# Substitutions in a minibinder against an Actinomycetes calcium-binding protein

The target was a calcium-binding protein from Actinomycetes.

Target sequence: MEPSDLDRVVEAVVVDAYGDDEEYVAFLTVLQEETQLPAAATLLGVPVTVTGFDYTDPARGLIATCRGPRETGEVSLADLAFPPDTVTAWIHAAYRHHLGLPPFPARPRPEWNWPA

Starting binder sequence: SRRRTKRLLKRLIKIVELKGYDDLKEAAEEALEALLEGDAEKARKIMEKFRKEAPKYGFDSRNPRKSIKEAIKYLEELEDEEDNN

Backbone model:
């Protein structure tokens, strides 16, 4: 997966966004639109179900509400891995890249045309 | 486009929610609902009222003004498209 592909995704997601809060909220709104919830994911290799996304402040970044084997909780979105063949995983890879983190596996989607 | 306009309204809703501006949030939510029903004119009129009220909350600095202005511009474009139907 080429870093320049993820740069292009980040640029598309944060179009018209000014400052950190708007950039986080831009990712939030795209993820909410493109993800069918509830969604399957893994947290540190453990299967979880994502039931929601949210944002409160830049120190936490984006957060996700997850149902795990035992309990429900909020986790950093950055720590979740989504199935690689989903649009969610592609946008999530861009999100981690935007934060300066190595992306999790995602099938490249150069055809993803946002905003449409 | 309708999709870009919808995303911008959702972004504004979240930003005013974070700031605790409940009346502005309600207005932006009403505008989004009108847009989803296909009524860009109603959405634009609500957002014009939103723009007039924003200074009362101090929500009229450079970045909020740009976002509000862009939302209204996009709604005007959609409204023109509806008039051609």
């Amino acid at each position: 997966m080429e870093p320049s592909d993820l740069d292009r995704v980040v640029e598309a997601v944060v179009v018209d966004a000014y400052g950190d809060d708007e950039e986080y909220v831009a990712f939030l709104t795209v993820l909410q639109e493109e993800t069918q919830l509830p969604a399957a994911a893994t947290l540190l290799g453990v299967p979880v179900t994502v039931t929601g996304f949210d944002y409160t402040d830049p120190a936490r970044g984006l957060i996700a509400t997850c149902r795990g084997p035992r309990e429900t909780g909020e986790v950093s979105l950055a720590d979740l891995a989504f199935p690689p063949d989903t649009v969610t995983a592609w946008i999530h890879a861009a999100y981690r890249h935007h934060l300066g983190l190595p992306p999790f596996p995602a099938r490249p989607r150069p055809e993803w045309n946002w905003p449409a | 486009s309708r999709r870009r306009t919808k995303r911008l309204l959702k972004r504004l809703i979240k930003i005013v929610e974070l700031k605790g501006y409940d009346d502005l949030k309600e207005a932006a939510e009403e505008a989004l609902e009108a847009l989803l029903e296909g009524d860009a004119e109603k959405a634009r009129k609500i957002m014009e009222k939103f723009r007039k009220e924003a200074p009362k909350y101090g929500f009229d600095s450079r970045n909020p003004r740009k976002s509000i202005k862009e939302a209204i511009k996009y709604l005007e474009e959609l409204e023109d498209e509806e008039d051609n139907n």

Every structure and every effect on binding described here was predicted by computation rather than measured.

## Trial 1: L18R

Against the starting design, which served as the first template, L18R in binder helix 1 decreased predicted affinity. The leucine had rested against target Y55 and T56. The arginine variant could not be placed reliably, so its contacts were unknown, but a charged group was plausibly a poor replacement for a hydrocarbon beside the tyrosine. Leucine stayed.

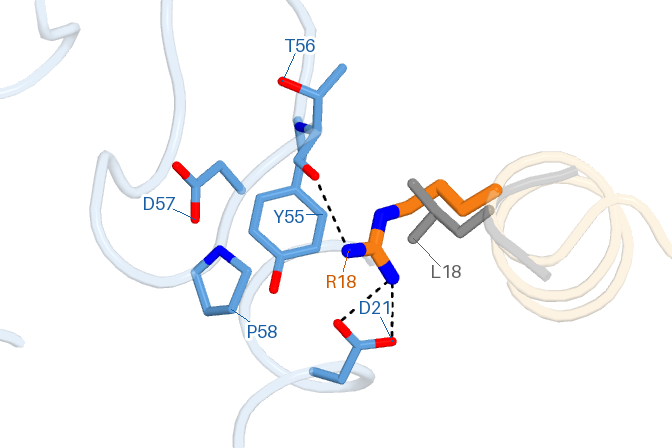
L18R near target Y55 and T56, with the old side chain in gray, the new one in orange and target residues in blue. Only one of the repeated predictions is pictured each time, with dashes for its possible hydrogen bonds; the text counts only contacts that most of the models share.

## Trial 2: R7K

Predicted affinity decreased with R7K, also in helix 1, and the template was unchanged. The arginine had lain against target V30 and W114 while forming salt bridges to E33 and E34. Lysine preserved the charge but lacked the flat guanidinium group and its range of hydrogen bonds. Without a dependable model of the complex, the result suggested only that positive charge was not sufficient here.

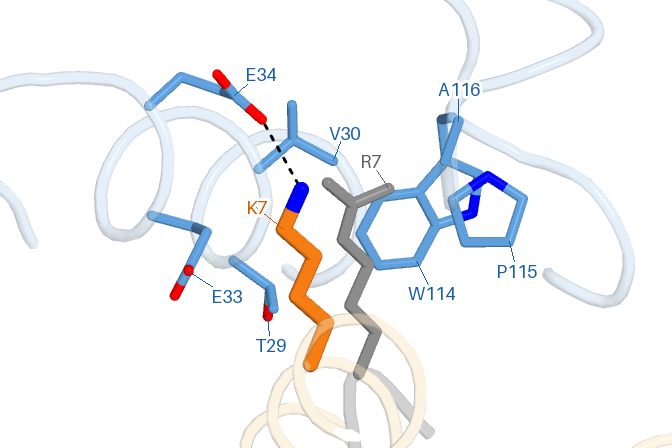
R7K with target V30, E33, E34 and W114.

## Trial 3: R11Y

The helix 1 substitution R11Y left predicted affinity about the same and was not kept. Arginine had reached past target V25 and A26 to hydrogen-bond with the backbone of V15 and D16. Tyrosine retained the D16 bond, added one to E22, and lay across E22, V25, A26 and T29. Binder S67 gained a hydrogen bond, but binder R3, I15 and L18 each gave up some packing, so gains and losses may have cancelled.

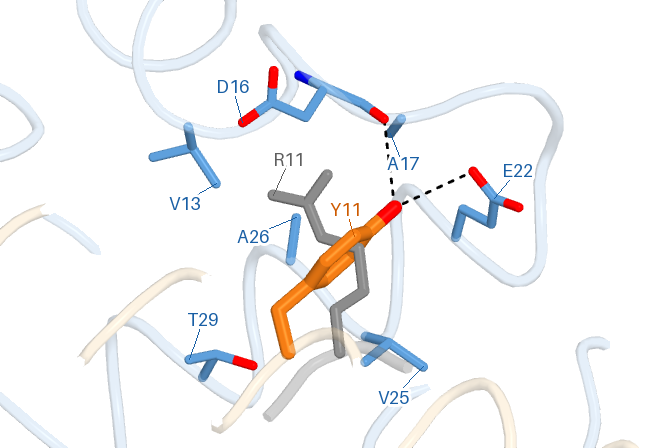
R11Y among target D16, E22, V25, A26 and T29.

## Trial 4: R11V

R11V greatly increased predicted affinity, and the variant became the template. Valine surrendered the arginine's hydrogen bonds to the target backbone and simply fitted against E22, V25 and A26 on the target helix. Around it, binder R7 and K10 now met target T29, and binder L8 met target D16. A compact nonpolar side chain probably let the helices settle together in a way that neither arginine nor tyrosine allowed.

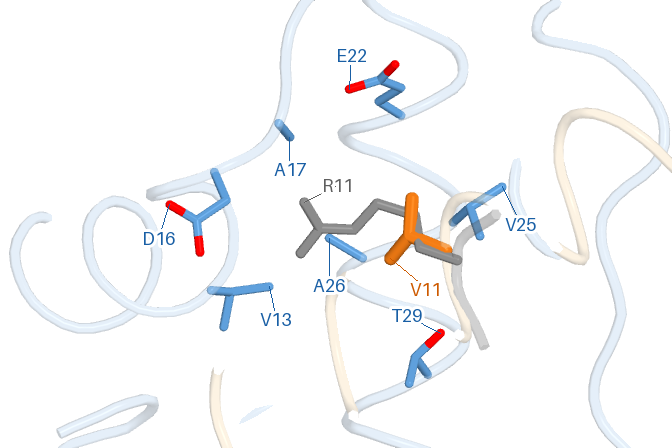
R11V beside target E22, V25 and A26.

## Trial 5: R7Y

With R7Y, predicted affinity decreased sharply, so arginine was retained. Tyrosine kept the packing against target T29, V30 and W114 and extended it to E33 and P115, but could not form the E33 salt bridge. The binder also shifted, and its R4 and L8 lost their hold on target D16. Accommodating the rigid ring apparently cost more elsewhere than it returned locally.

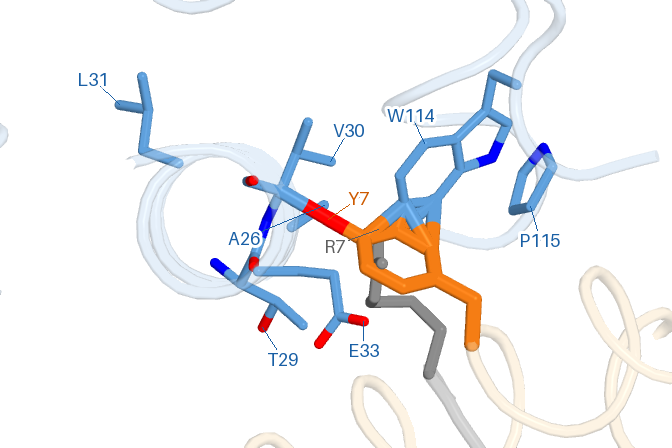
R7Y with target T29, V30, E33, W114 and P115.

## Trial 6: S67I

In binder helix 4, S67I decreased predicted affinity and was set aside. The serine had hydrogen-bonded to target E22, whereas isoleucine could only lean against it. Binder V11 also lost contact with target E22 and A26. The larger, nonpolar side chain seemed both to deprive a carboxylate of its partner and to disturb the fit of helix 1.

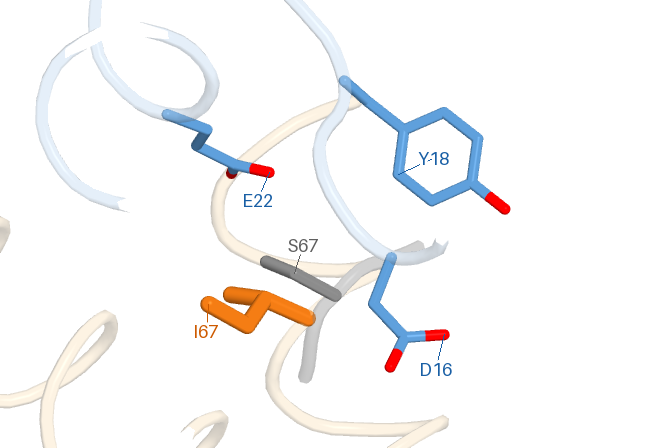
S67I near target D16, Y18 and E22.

## Trial 7: L18Q

L18Q produced a large decrease in predicted affinity, and leucine stayed. Where leucine had packed against target Y55 and T56, glutamine hydrogen-bonded to the backbone of both and packed only against Y55. An amide must shed water to make such bonds, and here they probably failed to repay that cost or replace the hydrophobic contact.

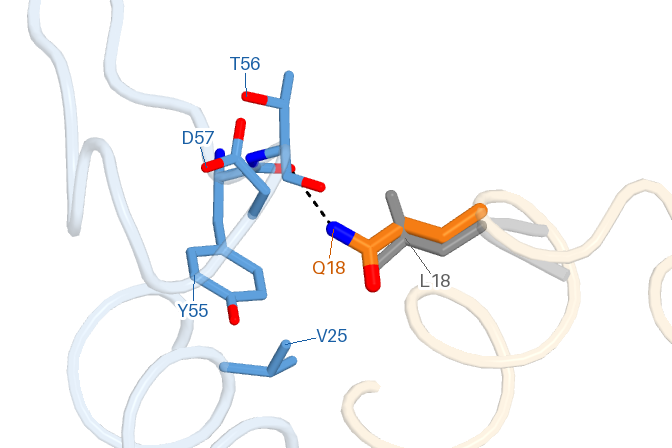
L18Q beside target V25, Y55 and T56.

## Trial 8: L18M

Predicted affinity was essentially unchanged by L18M, which was not carried forward. Methionine maintained the contact with target Y55, though not that with T56. Set beside the arginine and glutamine results, this suggested that the position mainly needed a nonpolar side chain against the tyrosine, with some latitude in its shape.

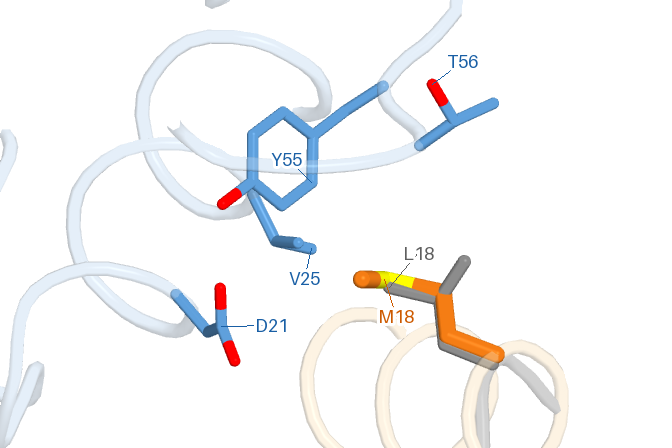
L18M with target D21, V25, Y55 and T56.

## Trial 9: I15R

A steep decrease in predicted affinity followed I15R in helix 1, and the template kept isoleucine. That residue had packed against target D21 and E22, acids that might have seemed natural partners for arginine. The variant gave no trustworthy binding arrangement, leaving the cause uncertain, although a long, charged side chain may not have fitted the space.

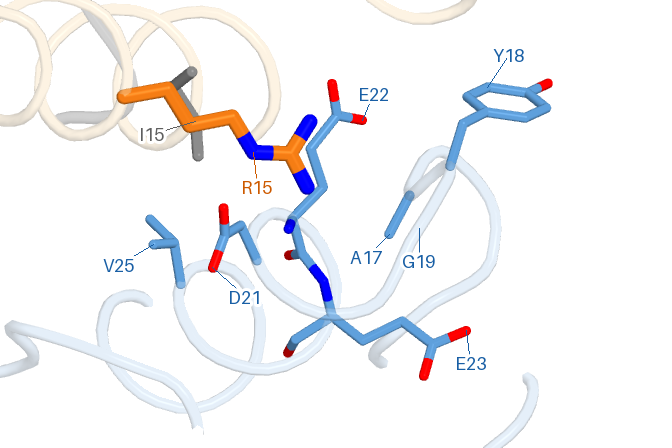
I15R laid onto the template's pose, near target D21, E22 and V25.

## Trial 10: S1L

At the binder's N-terminus, S1L decreased predicted affinity markedly and was dropped. Serine had only grazed target A116, and leucine found no lasting partner. Farther away, binder V11 lost its packing against target E22, while binder E70 was no longer close to the like charge of target D16. These changes did not readily explain so large an effect.

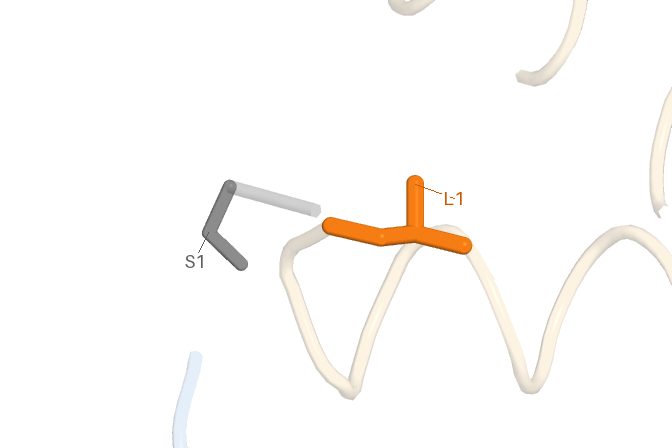
S1L with the old binder laid onto the new pose and no target residue close enough to be drawn.

## Trial 11: E70K

The helix 4 substitution E70K increased predicted affinity and joined R11V in the template. Glutamate had touched target Y18 but held a negative charge close to D16. Lysine formed a salt bridge with D16, packed against both residues, and hydrogen-bonded to Y18 and the backbone of V15. Turning a repulsion into an attraction at this target loop was the likely source of the gain.

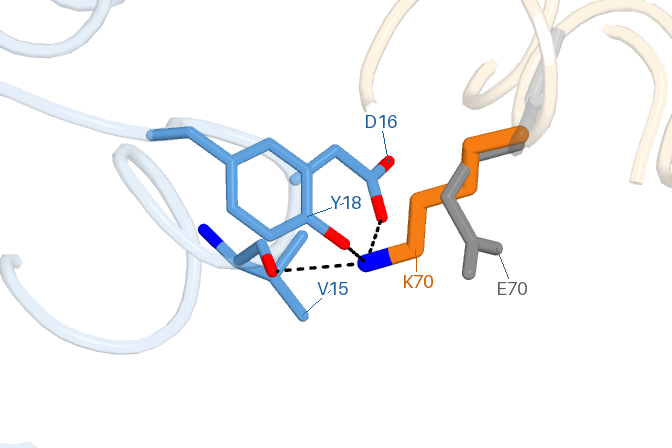
E70K beside target V15, D16 and Y18.

## Trial 12: R7Q

R7Q made no appreciable difference to predicted affinity, and arginine remained. Its salt bridge to target E33 gave way to a glutamine hydrogen bond with T29 and packing against W114, while binder K10 took over the pairing with E33. A charge at position 7 thus appeared dispensable in this template. The same K10 bridge had not rescued R7Y, so glutamine's slimmer, flexible shape probably mattered too.

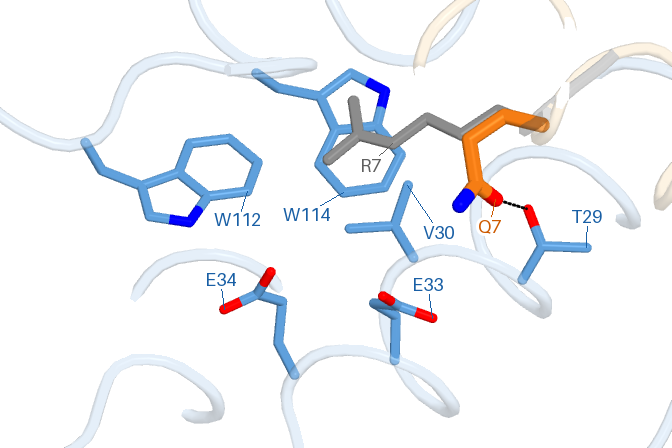
R7Q among target T29, V30, E33 and W114.

## Trial 13: S67Y

Predicted affinity decreased strongly with S67Y, leaving the template as it was. Tyrosine exchanged the serine's hydrogen bond to target E22 for one to the D16 backbone and spread over D16, A17, Y18 and E22. Meanwhile, binder V11 lost its packing against E22, binder K70 its bond to the V15 backbone, and binder Y74 its packing against D16. The ring seemed to have crowded its neighbours out of useful interactions.

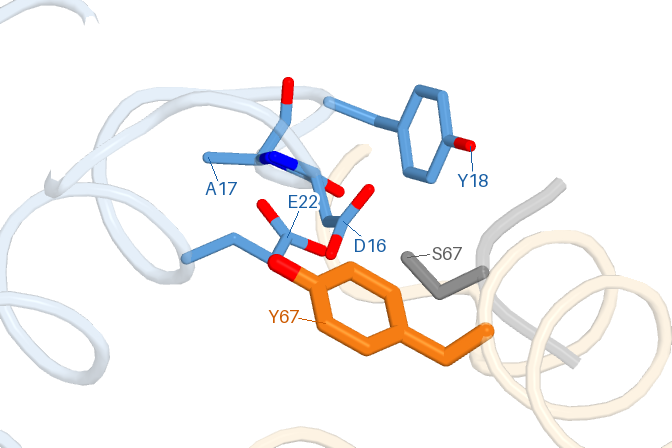
S67Y with target D16, A17, Y18 and E22.

## Trial 14: S67V

S67V decreased predicted affinity and was not adopted. Valine touched target Y18 but offered no hydrogen bond to E22, and binder K70 lost its bond to the target backbone. All three replacements for the serine had removed its E22 bond and separated binder V11 from that same glutamate, which argued for a small hydrogen-bond donor here.

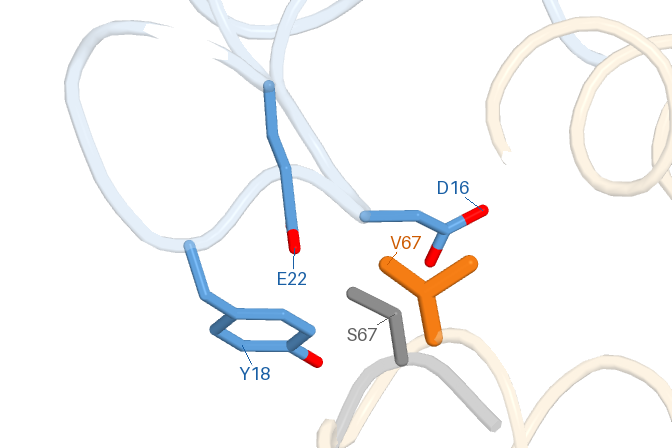
S67V near target D16, Y18 and E22.

## Trial 15: K6H

After K6H in helix 1, predicted affinity held roughly steady, and lysine was retained. It had made only glancing contact with target E33, and histidine made no consistent contact at all. The position appeared to lie at the rim of the interface, where its charge contributed little.

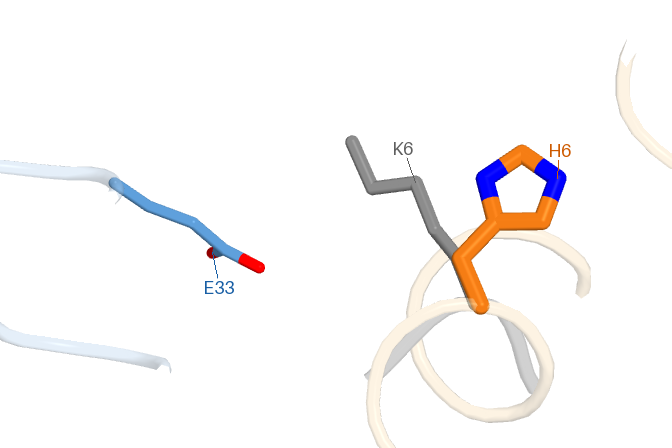
K6H near target E33.

## Trial 16: L8M

Predicted affinity stayed about level with L8M in helix 1, so the template kept leucine. Both side chains packed against target D16, as suited an exchange between nonpolar residues of similar size. Binder K70 lost its hydrogen bond to target Y18, and binder Y74 its packing against D16, without evident net cost.

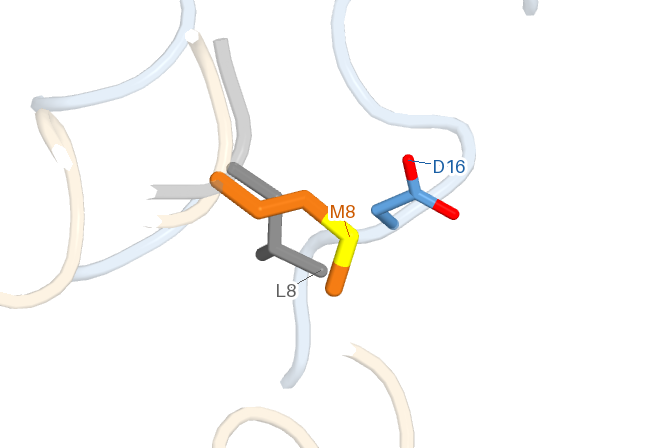
L8M beside target D16.

## Trial 17: R4E

R4E, near the start of helix 1, decreased predicted affinity and was discarded. Arginine had lain against target V15 and D16 and formed a salt bridge with the latter. Glutamate did neither and merely brushed P115. This mirrored trial 11 and supported the inference that target D16 favored positive charge around it.

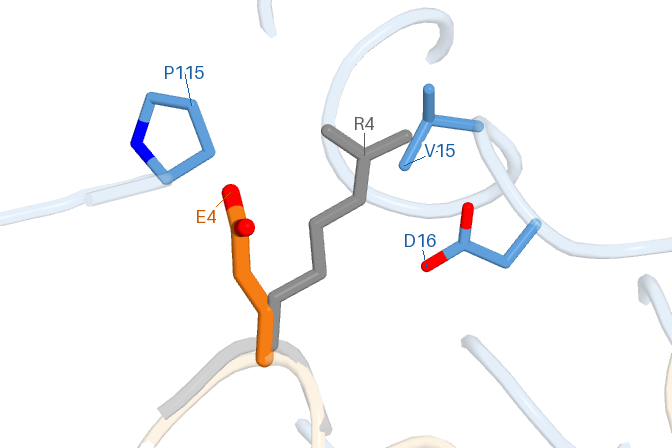
R4E with target V15, D16 and P115.

## Trial 18: F59Y

An increase in predicted affinity came with F59Y, in a binder loop, and the substitution entered the template. Phenylalanine had made no persistent contact with the target, whereas tyrosine just reached E22, and binder N63 now packed against target Y18. The hydroxyl may have suited the acidic surroundings or adjusted the loop, but such sparse contacts did not establish a cause.

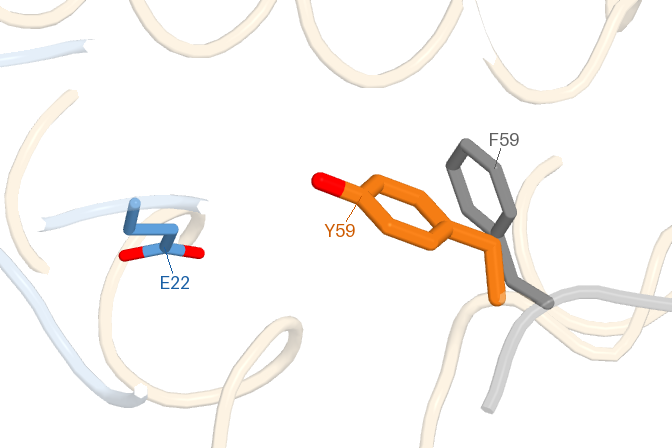
F59Y near target E22.

## Trial 19: I15H

I15H decreased predicted affinity, and isoleucine stayed. In this template it had spanned target D21, E22 and V25, while histidine engaged only D21, through packing and a hydrogen bond. Together with I15R, this suggested that nonpolar packing was worth more here than a polar partner for the nearby acids.

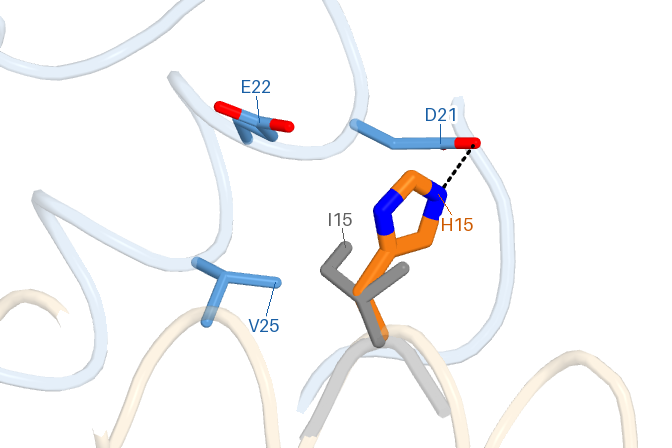
I15H beside target D21, E22 and V25.

## The final design and what the target wants

The best design carried R11V, F59Y and E70K. Its predicted affinity was greatly increased over the start, and its interface was modelled with confidence.

Final binder sequence: SRRRTKRLLKVLIKIVELKGYDDLKEAAEEALEALLEGDAEKARKIMEKFRKEAPKYGYDSRNPRKSIKKAIKYLEELEDEEDNN

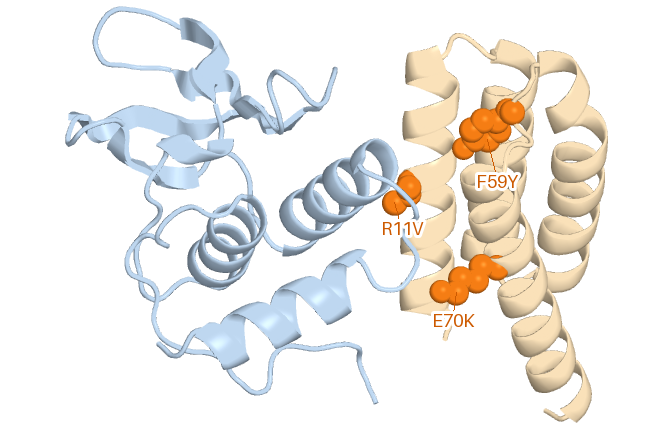
The whole final complex, with the target in pale blue, the binder in pale orange and the side chains changed by R11V, F59Y and E70K as orange spheres.

The predictions favored a nonpolar strip along binder helix 1: a compact valine at 11 against target E22, V25 and A26, isoleucine at 15 against D21, E22 and V25, and leucine or methionine at 18 against Y55. Basic residues served the surrounding acids, with binder R4 and K70 both pairing with target D16. Binder R3 bridged to target E33 and E34, and binder K14 to D54, though neither was varied. Binder position 7 accepted arginine or glutamine, 67 favored a small serine bonded to target E22, and serine at 1 and tyrosine at 59 were preferred for less clear reasons.

The predictions argued against acidic side chains near target D16, polar or charged ones at binder positions 15 and 18, lysine or tyrosine at 7, and added bulk at 67. New hydrogen bonds or broader local contact generally did not help when they came at the expense of nonpolar packing or of the neighbours' fit.